Student: The target is glutaminase (glsA) from Synechocystis sp.: MGIGVNSDPKVVHHQSIPKPNAMAIANYRAITTKQWQTWVEAARLQALNGKLPQYIPQLSLVDPGNFALDIGDQNGIIYEAGDTDLTFSLMSVVKPFLWLYILHHRGWQWAEQKVGDRPSHLPFNSVEQLEQDGGYPRNTMVNSGAICLAGHIPGATIEQRCENFLTWLNHTAQCQLWLDQELLASVHSLPNPRNLAIAHLLAAKGYVEDATLALETYNQLCCLSGCLKDLFKLGLMLQCPQPPLQPDTTARVKATMAKAGLYEMSEAFFRRTGFICKSGVSGLILACLPAPSPTIFACYSPPLNEEGNPVAPLALLEFLAEFTSRN

The starting nanobody, numbered sequentially, is: EVQLVESGGGLVQPGGSLRLSCAASGFTFSSYGMAWYRQAPGKGRELVAGIYSGGSTTYADSVKGRFTISRDNAKNTLYLQMNSLRPEDTAVYYCATSQWLEYGHKYDYWGQGTLVTVSS

The two are predicted to dock like this:
């Protein structure tokens, strides 16, 4: 055995899972550039074992080595890496902002009649979960909830509904998002019988008026695209809402993200780290981190794990969680 | 025990070619993504090329079109074919992989490196 093996850094400590508390709030500005670089290198090495999604052709063609990271707060960027001019679709990352839109314009009392705020124990696209619940979606982070809410965006046509949402979001978050027509065509090129069944069940149970309208509006919202700066500004809006957007409204959205934003791992991850996240299959994680100043983590890296969460962004959040639990 | 052993480095003139090899052992080679990194004197380590577990590849912009990553799963060997070499390609080249082990802990494995010098 080599000279470094007995106390080699490769020796893995068995650690208890930390829980969120006030002591987990860290000064992210104290992390050195070298430490960030080491973590990014390790995270991107781990991503070599991830895979691109195959069921949306346009997403399967991206360079798997694409990477962009911003972490910062309202006072500016703490650390930045990768190619921040890369563009990507929001996919499921749009769901918190659809929830925000509905809560802002319709209020909680109206919204709770259409979707719940409880975690799902079946997959995010499960028709069975929706059937068991009598057509009432578990929450807005699963497809049934998002399709339901998309069916309630005002507008005479699907395109007008998407434009109304897009214009509001761009204005409110100061973003420059757009509808990616090539991605939308790619989404249309493959059948999605689960989402179709969800939309029909919602309509049959009276949660949306028109299954086709709801589903296609949802499809267009998932194809809204931007760059890392846009993703960071979306996070800043959740962490630092400005009038007329009320803090109670963003707090409800974050509560749902904590329960359901990372598929099956959501609650366990939040209890262990205190990080409030939403992932998207294009390779995104947007996270709200506990800190003395509200902190945003925005990261793009296309390779996904088996659950559909991006490997490198998740690895970076794990490194941050370990660092904050020790300091 | 995972081992990665690079070979094929050396001195080459600008415009020349080299082929690097990385002999891997101690794991199921075909199940894991692999990458080549390099570190020039006084600089940080940077990704040169990666081959993902699903077979897709990526390249740093500075080497795209000149370098080719490949693997031979029957021989447990990763390759880097380097063509049209430039003085700025001078570096120690490392083979690397990351693996999931028990309880969600991950280990990064690196070879010892092989020196490539591009100089007249």
């Amino acid at each position: 055995m080599g000279i470094g093996v007995n106390s080699d850094p490769k020796v893995v400590h068995h650690q208890s899972i930390p829980k969120p508390n006030a002591m987990a709030i860290a000064n992210y500005r104290a992390i050195t550039t070298k430490q960030w670089q080491t973590w990014v290198e390790a995270a991107r090495l781990q991503a070599l074992n991830g895979k691109l999604p195959q069921y949306i052709p346009q997403l399967s063609l991206v360079d798997p080595g694409n990477f962009a990271l911003d972490i910062g707060d309202q006072n500016g960027i703490i650390y930045e890496a990768g190619d921040t001019d890369l563009t990507f679709s929001l996919m499921s990352v749009v769901k918190p902002f659809l929830w925000l839109y509905i809560l802002h314009h319709r209020g909680w009392q109206w919204a709770e009649q259409k979707v719940g705020d409880r975690p799902s124990h079946l997959p995010f696209n499960s028709v069975e979960q929706l059937e068991q619940d009598g057509g009432y979606p578990r929450n807005t982070m699963v497809n049934s909830g998002a399709i339901c809410l998309a069916g309630h965006i005002p507008g005479a046509t699907i395109e007008q509904r998407c434009e109304n949402f897009l214009t509001w979001l761009n204005h409110t978050a100061q973003c420059q998002l757009w509808l990616d027509q090539e991605l939308l065509a790619s989404v249309h090129s493959l059948p999605n019988p689960r989402n179709l069944a969800i939309a029909h069940l919602l309509a049959a149970k009276g949660y949306v008026e028109d299954a086709t309208l709801a589903l296609e509006t949802y499809n267009q919202l998932c194809c809204l695209s931007g760059c890392l700066k846009d993703l960071f500004k979306l996070g800043l809006m959740l962490q630092c809402p400005q009038p007329p957007l009320q803090p109670d409204t963003t707090a409800r959205v974050k509560a749902t993200m904590a329960k359901a934003g990372l598929y099956e791992m959501s609650e366990a991850f939040f209890r262990r780290t205190g990080f409030i996240c939403k992932s998207g299959v294009s390779g995104l994680i947007l996270a709200c981190l506990p800190a003395p100043s509200p902190t945003i983590f925005a990261c793009y890296s296309p390779p996904l794990n088996e659950e559909g969460n991006p490997v490198a962004p998740l690895a970076l959040l794990e490194f941050l969680a370990e660092f904050t639990s020790r300091n | 025990e995972v081992q990665l052993v690079e070979s094929g480095g050396g001195l080459v003139q600008p415009g020349g070619s080299l082929r690097l090899s990385c002999a891997a052992s101690g794991f199921t080679f075909s199940s894991y993504g692999m990458a080549w990194y390099r570190q020039a004197p006084g600089k940080g380590r940077e990704l040169v090329a990666g081959i993902y577990s699903g077979g897709s590849t990526t390249y740093a912009d500075s080497v795209k079109g000149r370098f080719t990553i490949s693997r031979d799963n029957a021989k447990n060997t990763l390759y880097l074919q380097m063509n049209s070499l430039r003085p700025e390609d001078t570096a120690v080249y490392y083979c690397a992989t990351s693996q999931w082990l028990e309880y969600g802990h991950k280990y990064d494995y690196w070879g010892q490196g092989t020196l490539v010098t591009v100089s007249s």

Tutor: Every structure here is computed, so each effect on binding is a prediction rather than a measurement.

Student: Binder Y52 rests against target A47, L48, P64 and P303 and hydrogen-bonds to the P64 backbone, while binder T58 bonds to target D63 and touches G65. Would Y52W+T58S help or hurt?

Tutor: Hurt, by prediction. W52 keeps those neighbours but bonds to the target's A47 and L48 backbone instead, and S58 only grazes its partners. The binder shifts, losing its R45 salt bridge to target E41 and its S53 backbone bond to target L48. The larger ring may be displacing it, though neither swap is isolated.

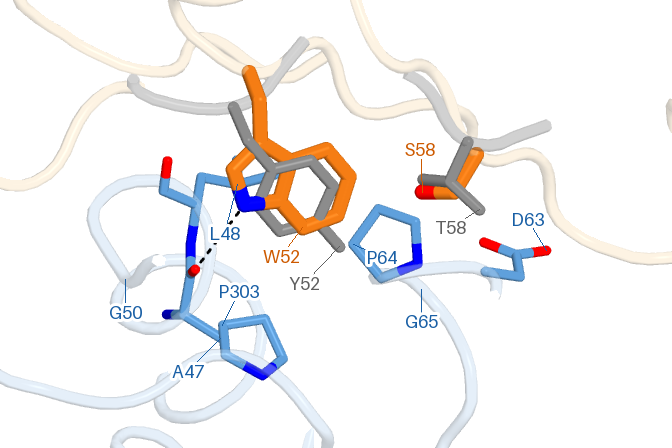
Y52W+T58S, with old side chains gray, new ones orange and target residues blue, including L48, D63, P64 and P303. Only one of the repeated predictions is pictured each time, with dashes for its possible hydrogen bonds; a bond that most other predictions lack is treated as absent in the text.

Student: Binder S31 has no stable contact, and T58 meets target D63 and G65. Judge S31D+T58S: does binding drop?

Tutor: No, predicted binding climbs, and this mutant becomes the template, the design that new swaps build on. S58 keeps the bond to target D63, touches P64 and bonds to the G65 backbone. Binder K64 gains a salt bridge to target D63, though binder Y52 loses its backbone bond. Serine may fit this loop more closely without threonine's methyl group, but D31, despite lacking a steady partner, could also contribute.

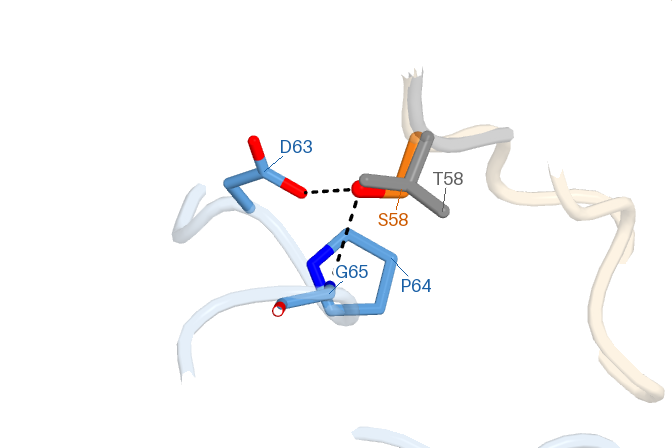
T58S beside target D63, P64 and G65.

Student: Neither binder D31 nor Y107 steadily touches the target. After D31S+Y107T, does binding go down?

Tutor: Yes, it goes down in the model, so the template stays. Neither new residue finds a partner, and binder Y52 regains its bond to target P64. The contacts don't explain the loss.

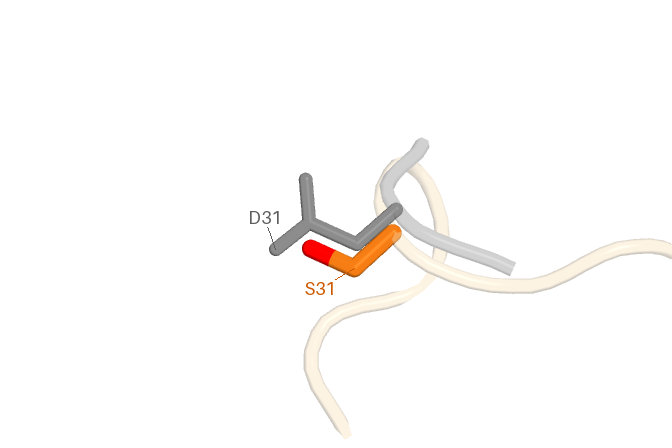
D31S, with no target residue near enough to draw.

Student: Binder G50 just brushes target L48. Verdict on G50A?

Tutor: Beneficial, as predicted here, and it joins the template. A50 still only brushes that leucine, but binder Y52 recovers its bond to the target's P64 backbone. Alanine is less flexible than glycine, so it may steady the strand leading to Y52.

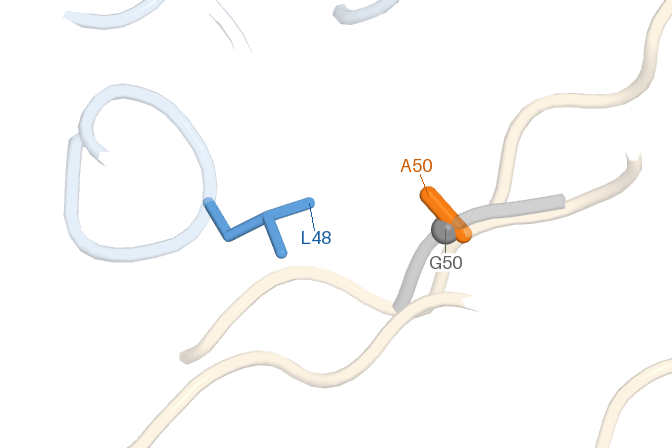
G50A beside target L48.

Student: Binder D31 lacks a steady partner, A50 grazes target L48, and binder S56 lies against target P64. If the template acquires D31S+A50G+S56I, which way would binding move?

Tutor: Downward, the model suggests. I56 still meets target P64, but the binder shifts and its D61 comes near target D83. Repulsion between those acids could hurt, as could giving up the helpful A50, so isoleucine alone can't be blamed.

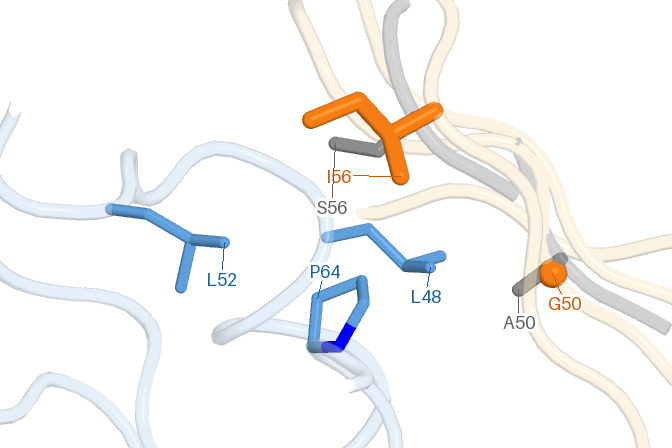
S56I+A50G with target L48, L52 and P64.

Student: Starting from those same contacts, determine whether binding rises after D31S+A50G+S56Y.

Tutor: No, predicted binding falls sharply. Y56 reaches target L52 as well as P64, but binder S58 loses its bond to target D63, and binder S53 stops nestling against target N49. Only position 56 differs from the previous mutant, suggesting that a bulky ring there disrupts neighbouring contacts.

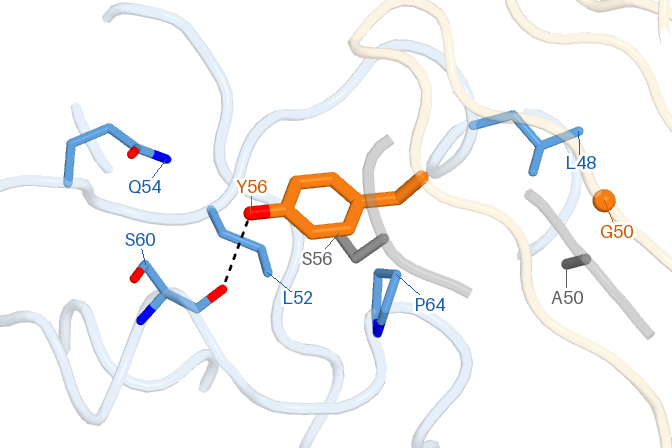
S56Y+A50G with target L48, L52, Q54, S60 and P64.

Student: Binder K106 leans on target Q46 and hydrogen-bonds to it, while binder Q99 and Y103 have no lasting contacts. Would Q99T+Y103S+K106W help or hurt?

Tutor: Neither, really, in the prediction, so the template stands. W106 keeps both interactions with target Q46, touches N49 and makes a backbone bond with G4. Binder T99 and S103 remain unengaged. The added contacts seem to bring little net benefit.

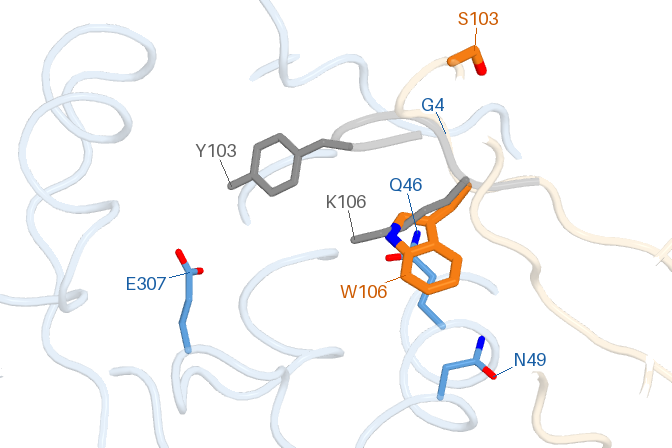
K106W+Y103S with target G4, Q46, N49 and E307.

Student: Binder S58 bonds to target D63 and touches P64, binder A50 grazes target L48, and binder D31 has no steady partner. Judge D31S+A50G+S58Y: does binding drop?

Tutor: Yes, predicted binding drops steeply, and the binder has no reliable placement from which to read contacts. Tyrosine may be too large for the spot beside target D63, though the two reversions could share the blame.

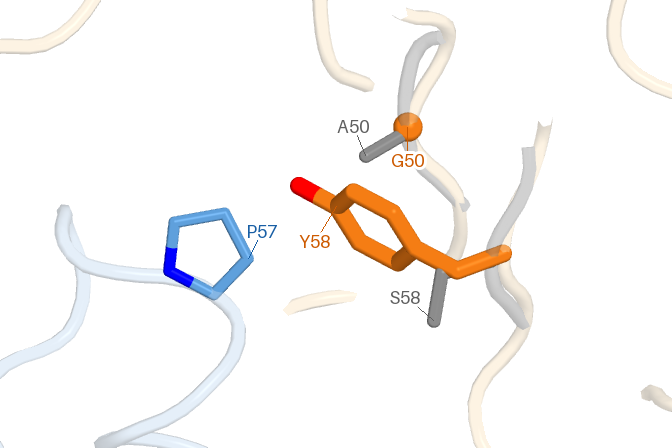
S58Y+A50G near target P57, with the old binder overlaid on the new pose.

Student: Binder K106 bonds to target Q46, binder D108 sits against target L45, and binder D31 remains unpaired. After D31S+K106Y+D108Q, does binding go down?

Tutor: No, it is expected to stay level, and the template is unchanged. In a shifted pose, Y106 leaves target Q46 for H14, A42 and F319. Q108 bonds to target H14 and the V12 backbone while touching A42 and L45, and binder S31 grazes target N49. Binder A96 loses target L45, so gains and losses may cancel.

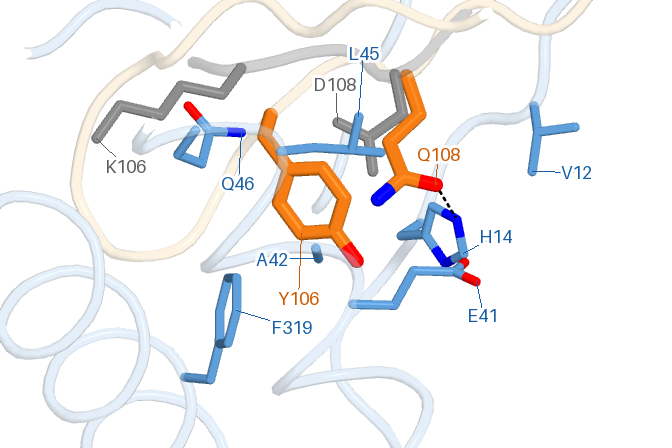
D108Q+K106Y with target V12, H14, A42, L45 and F319, the old binder overlaid on the new pose.

Student: Binder E102, Y103 and H105 have no stable contacts, while K106 and D108 meet target Q46 and L45 respectively. Verdict on E102K+Y103S+H105T+K106Y+D108Q?

Tutor: Slightly beneficial in the model, and all five swaps enter the template. The pose shifts, with Y106 against target Q46 and Q108 against target A42 and L45. The other three make no steady contact. Neutral glutamine may suit that nonpolar helix patch better than charged aspartate, but no single swap can take the credit.

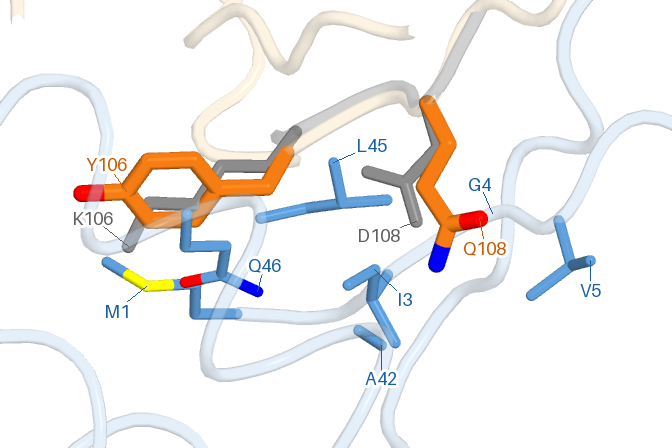
D108Q+K106Y with target residues including A42, L45 and Q46, the old binder overlaid on the new pose.

Student: Binder Q108 now covers target A42 and L45. Supposing the template acquires Q108V, where would binding move?

Tutor: Downward, most likely, according to the model. V108 keeps both contacts and adds target I3, but the binder shifts, separating its Y37 from target E41 and its S56 from target P64. Being nonpolar is apparently not enough, and short, branched valine may fit less well than flexible glutamine.

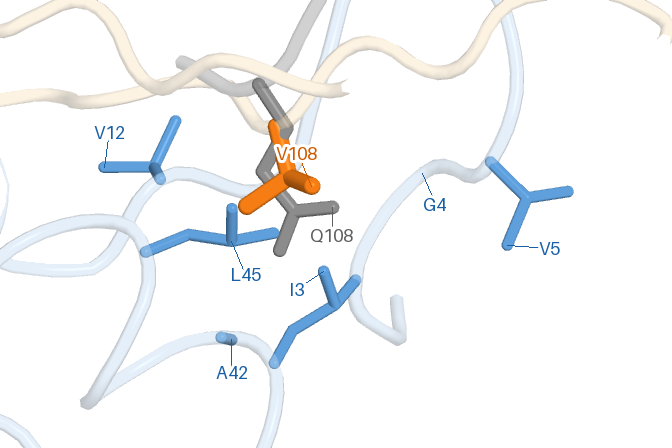
Q108V with target residues including I3, A42 and L45.

Student: Binder Y106 rests on target Q46. Determine whether binding rises after Y106W.

Tutor: No, computed binding stays flat, so tyrosine remains. W106 adds a hydrogen bond to target Q46, and binder S103 makes backbone bonds with target M1 and G2. However, the pose shifts and binder S58 loses its bonds to target D63 and G65, plausibly an even trade.

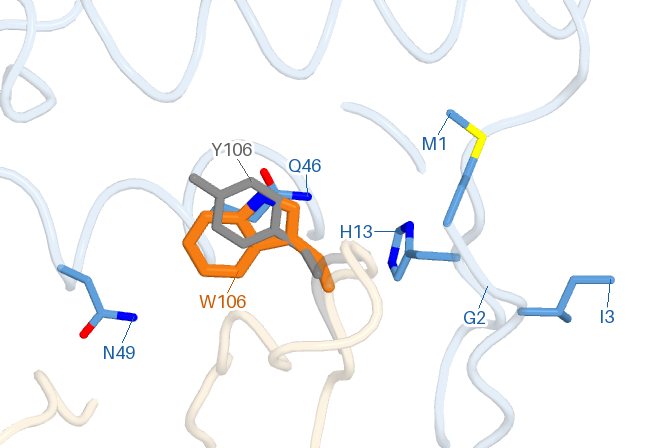
Y106W with target residues including M1, G2, Q46 and N49.

Student: Binder K102 has no consistent partner. Would K102S help or hurt?

Tutor: Neither, really, by prediction, and the template stays. S102 is just as unengaged, which may be why removing the charge matters little. As the pose shifts, binder S98 gains contact with target Q46 and binder Y37 loses target E41.

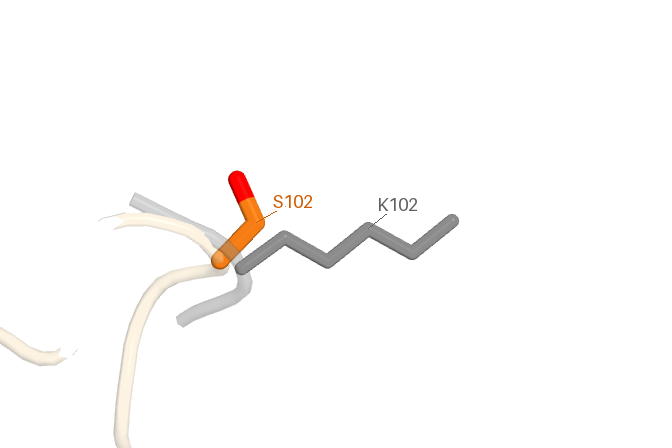
K102S, with no target residue close enough to show.

Student: Binder L101 and Y107 also lack stable contacts. Judge L101D+Y107T: does binding drop?

Tutor: No, predicted binding holds steady, and neither swap is kept. Neither new side chain engages the target, which probably explains the tolerance. A shift brings binder S98 against target Q46 and takes binder S56 off target P64.

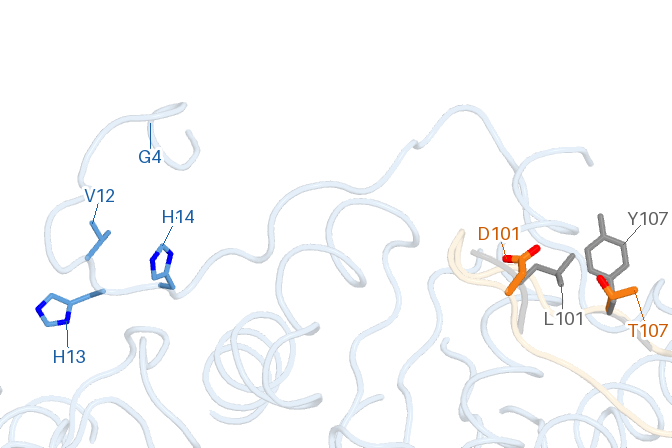
L101D+Y107T with target G4, V12, H13 and H14.

Student: In this template, binder D31 grazes target N49 and binder Y106 lies on target Q46. After D31S+Y106W, does binding go down?

Tutor: No, it stays level in the model, leaving the template as it is. S31 still grazes target N49, and W106 adds a bond to target Q46. The binder shifts, gaining target S7, V11 and V12 while its S56 loses target P64. The outcome resembles Y106W alone, suggesting that aspartate at 31 matters little here.

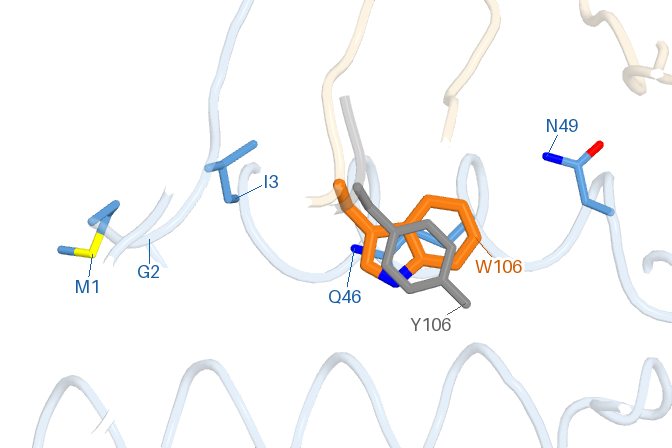
Y106W with target M1, G2, I3, Q46 and N49.

Student: Which design is best overall?

Tutor: The one carrying S31D+G50A+T58S+E102K+Y103S+H105T+K106Y+D108Q. Its interface is confidently modelled, and its predicted binding is far better than the starting design's: EVQLVESGGGLVQPGGSLRLSCAASGFTFSDYGMAWYRQAPGKGRELVAAIYSGGSTSYADSVKGRFTISRDNAKNTLYLQMNSLRPEDTAVYYCATSQWLKSGTYYQYWGQGTLVTVSS

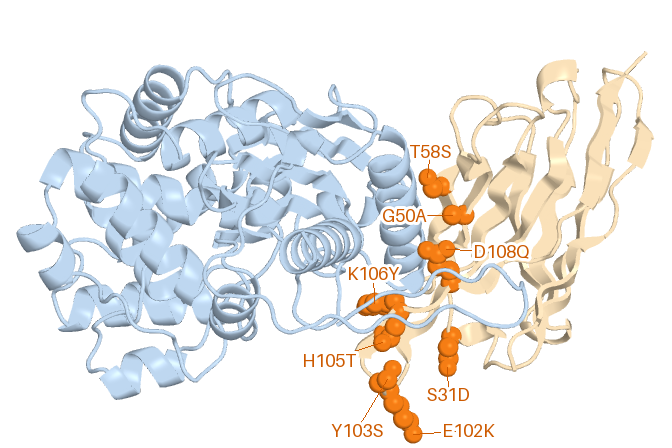
The final complex, with the target pale blue, the binder pale orange and side chains that differ from the start as orange spheres.

Student: What does this target want from a binder?

Tutor: The predictions favor covering the target's E41 to N49 helix and its D63 to G65 loop together. On the helix, the binder's aromatic Y37 and W110 cover target E41 and L45, and its positive R45 pairs with that glutamate. Binder A35 meets target L48, while binder G33, S53 and S98 hydrogen-bond with target N49. Binder Y52 spans helix and loop.

Around that tyrosine, they favor small binder residues: alanine at 50, the only gain isolated by a single swap, and serines at 56 and 58, the latter bonding to target D63 and G65. Glutamine at binder 108 suits target A42 and L45, and either tyrosine or tryptophan at binder 106 serves against target Q46.

They disfavor valine at 108 and tyrosine at 56 and, less certainly because other swaps accompany them, tryptophan at 52 and tyrosine at 58. Extra contacts with the target's N-terminal stretch bring no predicted gain, so they are a poor trade for those on the helix and loop.